Mutating a minibinder against F420-dependent NADP reductase

The target is F420-dependent NADP reductase from Methanosarcinales: MHHLGYMKIAILGGTGDIGEGFALNWAENHHIRIGSRKADKAEAAAKSYRDAFAGQGMKGNILGFDNRTAAEGADVIILTVPHEHVPGVIDTVRPVLDHQIIISPVVPITKSEYFEYNPPAQGSAAEEILERLPEGTSVVAAYHTIASGRLCSLDPVFRCDVMICGNDRHSKDVVIDLTDEIECLRPLDAGPLAAARTIESLTPMLLNLAMLNDLKDPSIKIL

The starting minibinder is: VKKKTVVVANHYYKRKYEKAKENGEDTSALEKLLKILDDALKEMPKPDDTVDDIAYVVLQYLP

This is the structural model for those sequences.
């Protein structure tokens, strides 16, 4: 597998634990744009991440913006936001979308006694997102099963598997290569975007397994 | 394990430590973990440095 060239990656809603993991893991080779509804919150997070690298004699190209500014001119946009916020985030960034690769870790999930998959009419959150995007953008579904603590894993032997699906070969290859930059993850091609409903449904299963069996950050490994 | 991955873990657990401290929670395990990570980073002055077996030691201090 060939290494990616330098890219501009927008992490929308990126001030939380999962956004931190992506930002810190990708900043070595890419320009990272942290997005938030509050630009000052995004820049505070970005500064914290830059300081972590600078303190170790390393560089990290990480800046913070509101979501629209973060998305403008990016090559890749990852939607690290809850499913209910997706329509608003898409509306915010739609004016600046131009041929980006959109990564969806979004899971439409509800909870009563148990966690349940709650797909939209389009079949999956990924397919719903694709329907809302202008022509020229593509959607790759990935990272649904990865807890934020797994992005910080120091275990070099056991890599968590990431199922990656989408309709565009190039876009999937980009996400596969980005996933390979994260030492603790192994990317697996899971087929067309229609596979997203199967992959998204794994999250409530993992959450129920954790709840019912007292497991910490369960993940998937294909043997 | 690459130095980058240790930096990521160190930042993550520093944040968890600060949160626990603000909440008055027991931080003794996190303090030991952060010491191990700091010591490992001191032995990795170059960006491309690696460390072996740190994961096994770290797992002893996680809940």
């Amino acid at each position: 597998m060939h290494h990616l060239g330098y890219m501009k990656i927008a992490i929308l809603g990126g001030t939380g634990d999962i956004g931190e993991g992506f930002a810190l893991n990708w900043a070595e080779n890419h320009h990272i744009r942290i997005g938030s509804r509050k630009a000052d919150k995004a820049e505070a997070a970005a500064k914290s991440y830059r300081d972590a690298f600078a303190g170790q004699g390393m560089k990290g190209n990480i800046l913070g913006f509101d979501n629209r500014t973060a998305a403008e001119g990016a090559d890749v946009i990852i939607l690290t936001v809850p499913h209910e916020h997706v329509p608003g985030v898409i509306d915010t960034v739609r004016p600046v979308l131009d041929h980006q690769i959109i990564i969806s870790p979004v899971v439409p999930i509800t909870k009563s006694e148990y966690f349940e998959y709650n797909p939209p009419a389009q079949g999956s959150a990924a397919e719903e997102i694709l329907e809302r995007l202008p022509e020229g953008t593509s959607v790759v579904a990935a990272y649904h099963t990865i807890a934020s603590g797994r992005l910080c894993s120091l275990d070099p032997v056991f890599r968590c598997d990431v199922m990656i699906c989408g309709n565009d070969r190039h876009s999937k290859d980009v996400v596969i290569d980005l996933t390979d930059e994260i030492e603790c993850l192994r990317p697996l091609d899971a087929g067309p975007l229609a596979a997203a409903r199967t992959i998204e449904s794994l999250t409530p299963m993992l959450l129920n397994l954790a709840m019912l069996n007292d497991l910490k950050d369960p993940s998937i490994k294909i043997l | 394990v690459k130095k980058k991955t240790v930096v990521v873990a160190n930042h993550y657990y520093k944040r968890k430590y600060e949160k626990a401290k603000e909440n008055g929670e027991d931080t003794s395990a996190l303090e030991k973990l952060l010491k191990i990570l700091d010591d490992a980073l001191k032995e990795m002055p170059k960006p491309d440095d690696t460390v072996d077996d740190i994961a096994y030691v770290v797992l002893q201090y996680l809940p």

All structures and binding effects here come from computation, not measurement.

The first step is K2E/K4L/V6P. In the binder's opening loop, K2 hydrogen-bonds through its backbone to target E183. On helix 1, K4 forms a salt bridge with target E28 and hydrogen-bonds to the backbones of N25 and E181, while V6 only grazes target L154. With these mutations, predicted affinity falls sharply, and no reliable bound structure emerges. Proline may disrupt the helix, and losing positive charge near two target glutamates may add to the cost. The starting design remains the parent.

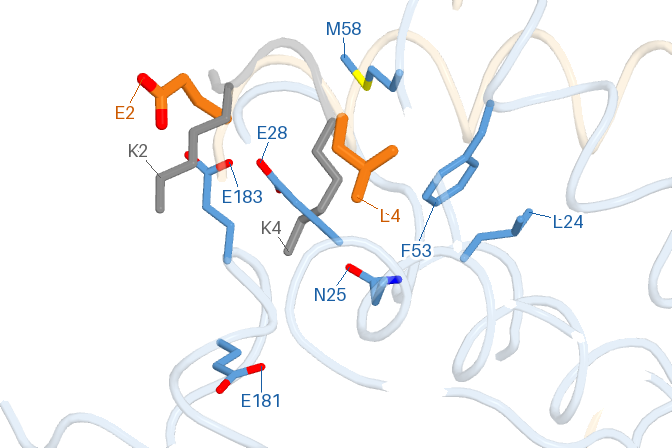
K4L and K2E near target N25, E28, E181 and E183, with old side chains gray, new ones orange and target residues blue. Here and below, any dashes link polar atoms that lie close in one sampled model; only those that persist from model to model count as bonds in the text.

Next, K4N alone replaces the lysine that pairs with target E28 with a shorter, neutral amide. Predicted binding holds about level, and the parent stays. N4 hydrogen-bonds to the backbone of target L24 and rests against E28 and M58. Binder K2 takes over the salt bridge to target E28, which may explain why the lysine is dispensable.

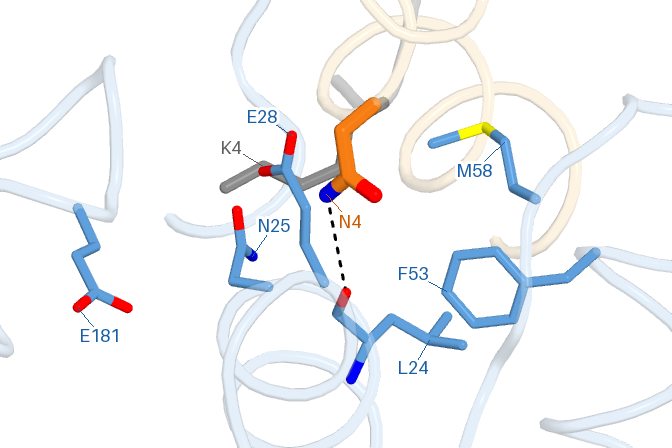
K4N beside target L24, N25, E28 and M58.

K4S/V8F/H11D changes the same lysine and two more residues of helix 1. V8 sits against target L24, N25 and C152, while H11 hydrogen-bonds to target E20 and S48 and touches L24, Y49 and A52. The combination is a setback for predicted binding and is dropped. Its placement is uncertain, but phenylalanine may be too bulky here, and aspartate may repel target E20.

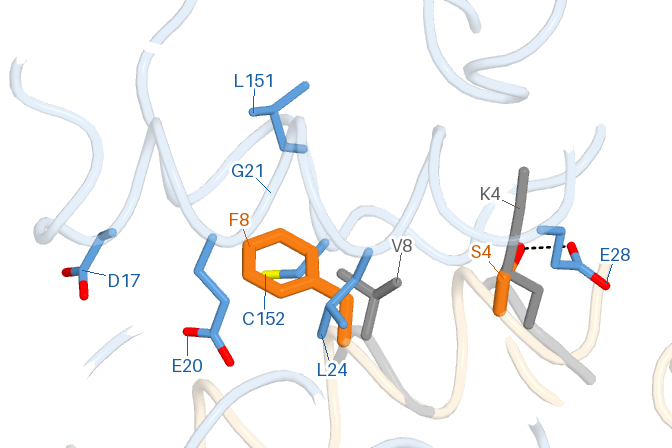
V8F and K4S with target E20, L24, E28 and C152.

L41Q puts a polar side chain on helix 2, where the leucine leans on target Q56. Relative to the parent, the modelled interaction is weaker. Q41 still touches that glutamine, but binder T5 and A55 lose their packing against target L154. Perhaps the leucine helps hold the binder's helices in position.

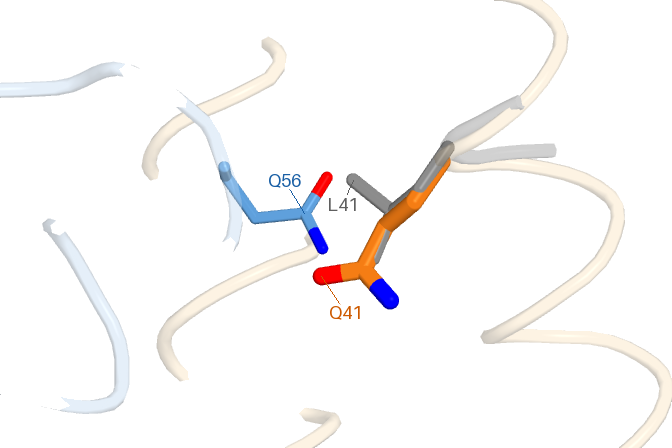
L41Q next to target Q56.

V1L/L37Y/L41A shortens that leucine and enlarges two peripheral residues: V1 brushes target L154 and E183, and L37 on helix 2 brushes target L154. This appears to leave predicted affinity much lower, with no dependable binding arrangement. Disturbed packing within the binder is possible, though no single mutation can be blamed.

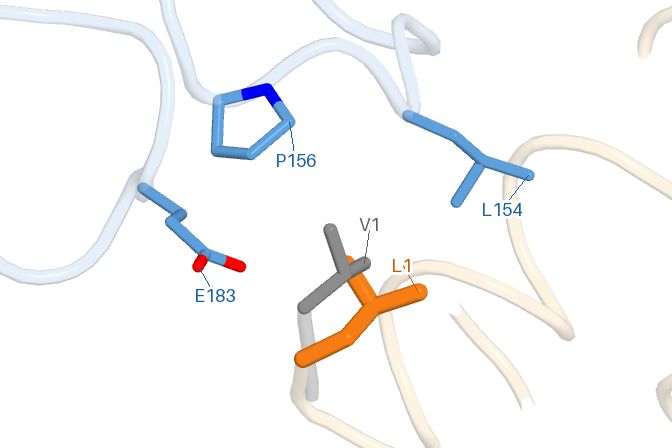
V1L near target L154, P156 and E183.

V1K/K3L/Y12N alters the terminal valine again, along with two contacts on helix 1. K3 hydrogen-bonds to the backbone of target Q56 and lies against M58, and Y12 covers target G149 and C152. The set seems to hurt computed binding, and the complex cannot be modelled with confidence. Leucine cannot make lysine's side-chain hydrogen bond, and asparagine offers less surface than tyrosine, so either could contribute.

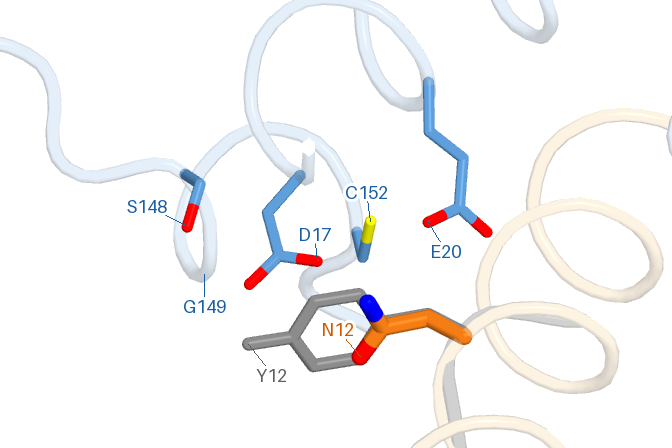
Y12N with target D17, E20, S148, G149 and C152.

K3Y/V58A swaps the lysine beside target Q56 and M58 for a ring and trims V58, which meets target L154 from helix 3. So modified, the binder's expected affinity drops steeply, and the starting design is still the parent. With no trustworthy structure, a lost hydrogen bond and thinner hydrophobic packing are only plausible causes.

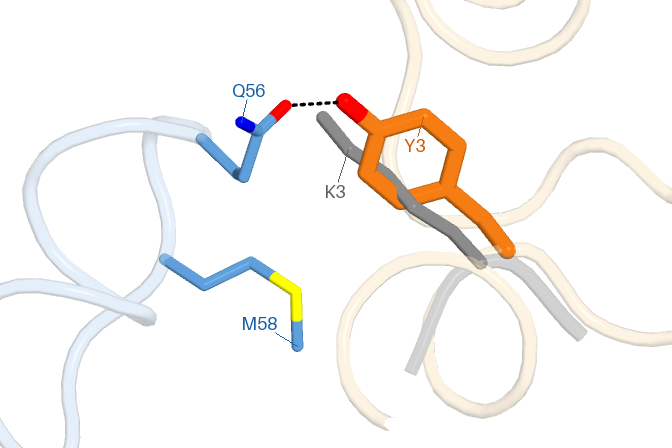
K3Y beside target Q56 and M58.

A55G removes a methyl group from helix 3, where the alanine presses on the target loop of L154, D155 and P156. The consequence is better predicted binding, and this design becomes the parent. G55 only skims target L154, so added contact does not explain the gain. The methyl may have been crowding the loop.

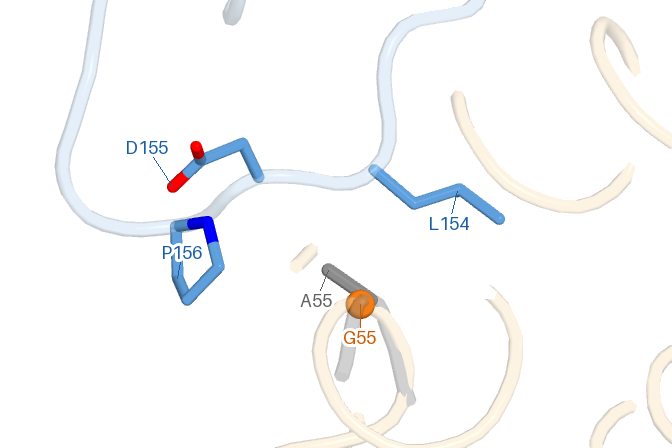
A55G against target L154, D155 and P156.

K3R keeps the positive charge of the lysine that reaches target Q56 and M58. In the new parent, it is a setback for modelled binding. R3 retains the hydrogen bond to the target Q56 backbone but loses the packing on M58. Binder K4 also loses its salt bridge to target E28, and binder H11 its hydrogen bond to target S48. Although some new contacts form, the broader arginine may nudge helix 1 into a poorer position.

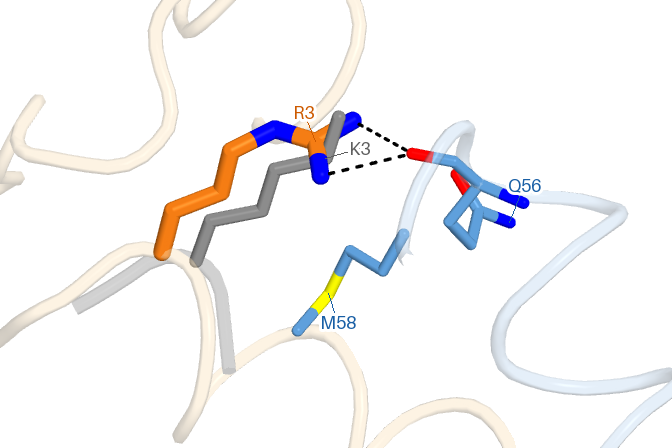
K3R beside target Q56 and M58.

K2R/D53G changes two loop residues: K2 lies against target E183, and D53 has no lasting target contact. The pair makes the predicted interaction stronger and is carried forward with A55G. R2 keeps the packing and backbone hydrogen bond with target E183 and adds a salt bridge to E28, while G53 stays out of contact. Arginine's reach may suit this pair of glutamates, but the glycine could also help by relaxing its loop or removing negative charge.

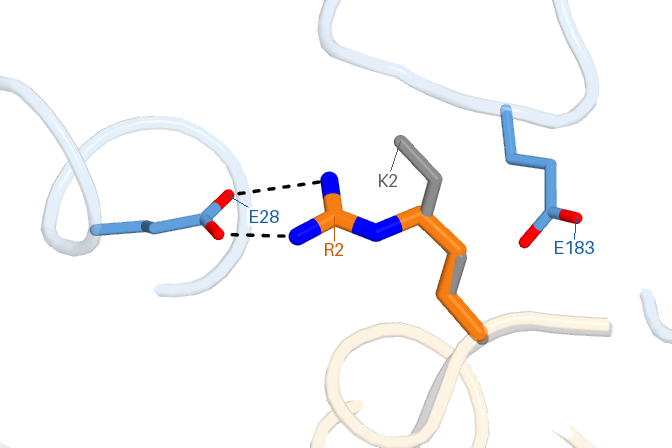
K2R with target E28 and E183.

H11F/E18K/I54L replaces the histidine bonded to target E20 and S48, a helix 1 glutamate with no steady target partner, and a helix 3 isoleucine that just reaches target L154. Computed affinity comes out lower, so the parent is kept. F11 occupies the histidine's site without its hydrogen bonds, binder Y12 loses its hold on target D17 and S148, and binder L54 settles against target L154. K18 makes no steady contact. The lost polar bonds are a likely cause, though they are not tested separately.

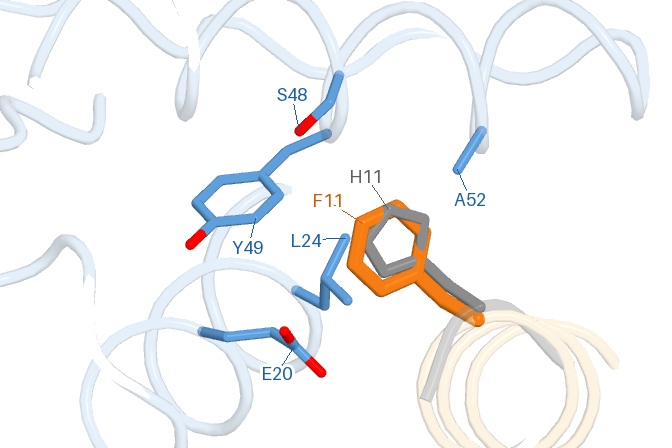
H11F among target E20, L24, S48, Y49 and A52.

K46N/I54L/L59K repeats the mutation near target L154, now with changes at loop residue K46 and helix 3 residue L59, neither of which steadily touches the target. This seems to help predicted binding, and all three enter the parent. L54 again packs against target L154, and binder V1 gains contact with target L154 and P156, while binder Y56 leaves P156. N46 and K59 remain off the interface. Better coverage of the target loop may be the reason, but I54L also appeared in the previous step and cannot take sole credit.

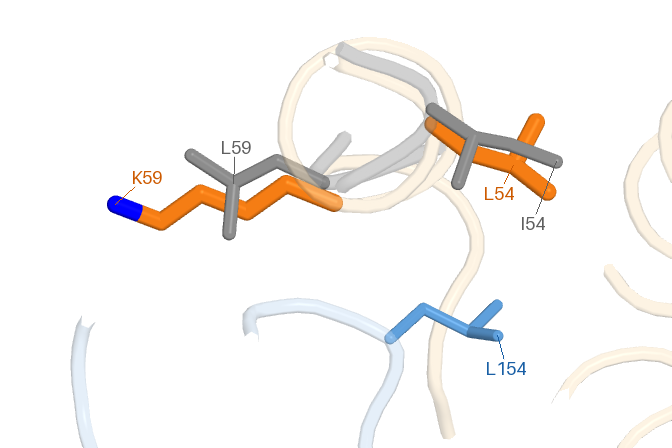
I54L and L59K, shown with target L154.

V1H/T5K changes the valine now resting on target L154 and P156, plus T5 on helix 1, which touches target C152 and hydrogen-bonds to E183. Through these mutations predicted affinity falls a long way, and no convincing complex forms. Lysine might seem a match for the nearby glutamate, but it may not fit in threonine's space, and histidine may suit the nonpolar loop residues poorly.

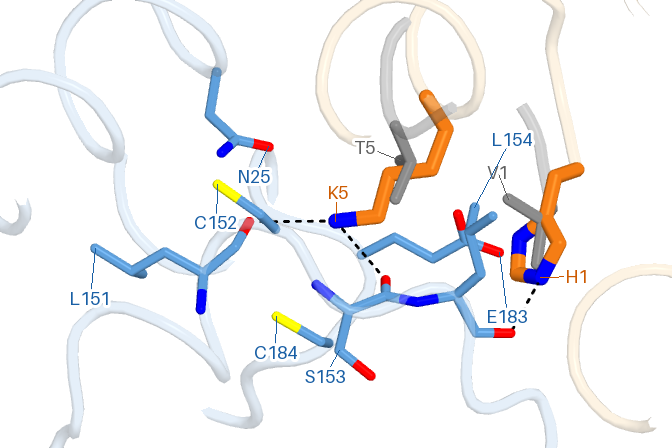
T5K and V1H near target C152, L154, P156 and E183.

K3F/L41F puts rings at two binder positions that touch target Q56, with K3 also contacting target M58. Modelled binding worsens greatly. Both phenylalanines keep those packing partners, but the hydrogen bond to the target Q56 backbone disappears, as does the one from binder H11 to target E20. Extra hydrophobic bulk apparently cannot replace these polar anchors.

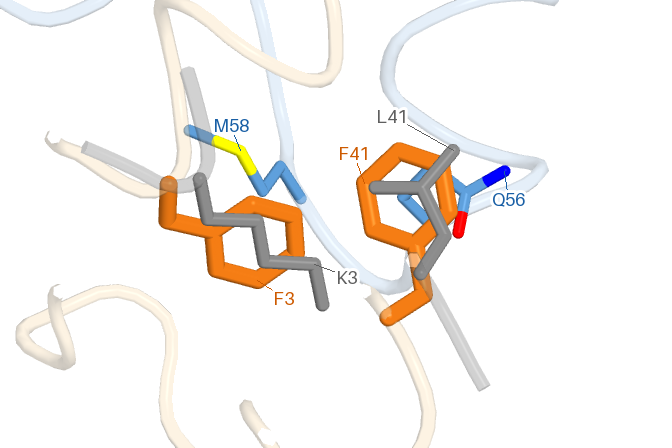
K3F and L41F around target Q56 and M58.

K3S/V7F/K16R spans helix 1. K3 holds target Q56 and M58, V7 nestles against target A52, F53 and Q56, and K16 pairs with target D17. The trio is a large setback for predicted binding. F7 extends to target L24 and M58 as well, and R16 keeps the salt bridge, but S3 loses steady contact and binder H11 no longer bonds to target S48. Serine is probably too short, and the ring may displace the helix despite touching more of the target.

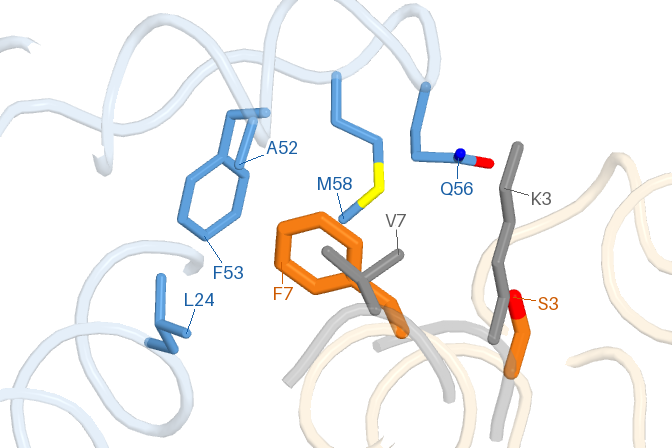
V7F and K3S with target L24, A52, F53, Q56 and M58.

A9L/L37E enlarges a helix 1 alanine tucked against target C152 and L154, and puts a charge in place of the helix 2 leucine that grazes target L154. The predicted interaction is much weaker than the parent's, and neither mutation is kept. L9 touches target L151 and L154, E37 has no steady target partner, and binder Y12 loses hydrogen bonds to target E20 and S148. The larger residue may wedge the surfaces apart, or the glutamate may unsettle the binder's own packing.

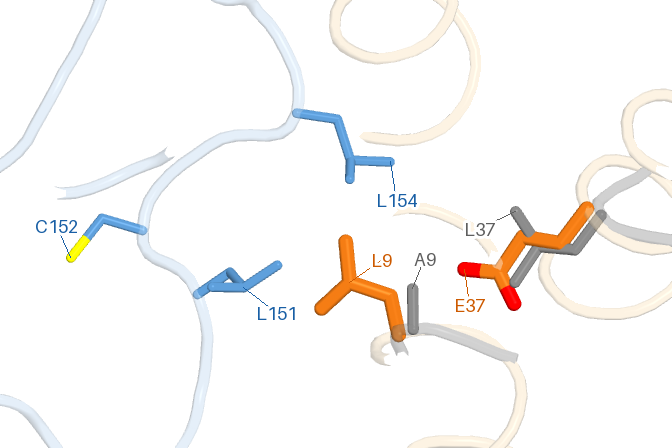
A9L and L37E near target L151, C152 and L154.

The best design carries K2R/K46N/D53G/I54L/A55G/L59K. It is predicted to bind far better than the start, with a confidently modelled interface: VRKKTVVVANHYYKRKYEKAKENGEDTSALEKLLKILDDALKEMPNPDDTVDGLGYVVKQYLP

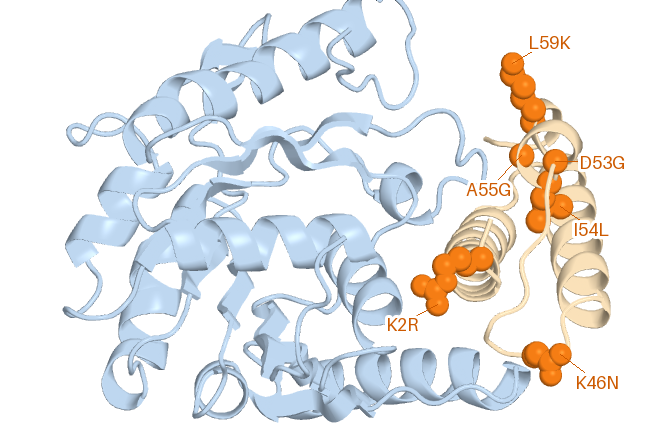
The final complex, with the target pale blue, the binder pale orange and side chains that differ from the start as orange spheres.

For this target, the predictions favor an interface carried by helix 1, with modest side chains in the middle and polar anchors around them. Binder T5, V7, V8 and A9 fit against target L24, A52, F53, C152 and L154. Binder H11 and Y12 combine ring packing with hydrogen bonds to target E20, S48 and S148. Designs that enlarge the small residues or replace these rings all fare worse, although each carries other mutations too.

Positive charge suits both ends of the helix: binder R2 and K4 meet target E28, and binder R15 and K16 meet the acidic patch of target D17 and E20. Position 4 also accepts asparagine, whereas position 3 favors lysine even over arginine, and position 41 favors leucine over glutamine. At the target's L154 loop, the preferred arrangement is hydrophobic contact from binder V1 and L54 beside G55, which in the best design makes a backbone-to-backbone hydrogen bond with target L154. The predictions argue against crowding that loop, adding bulk along the contact face of helix 1, or trading its hydrogen bonds for hydrophobic surface.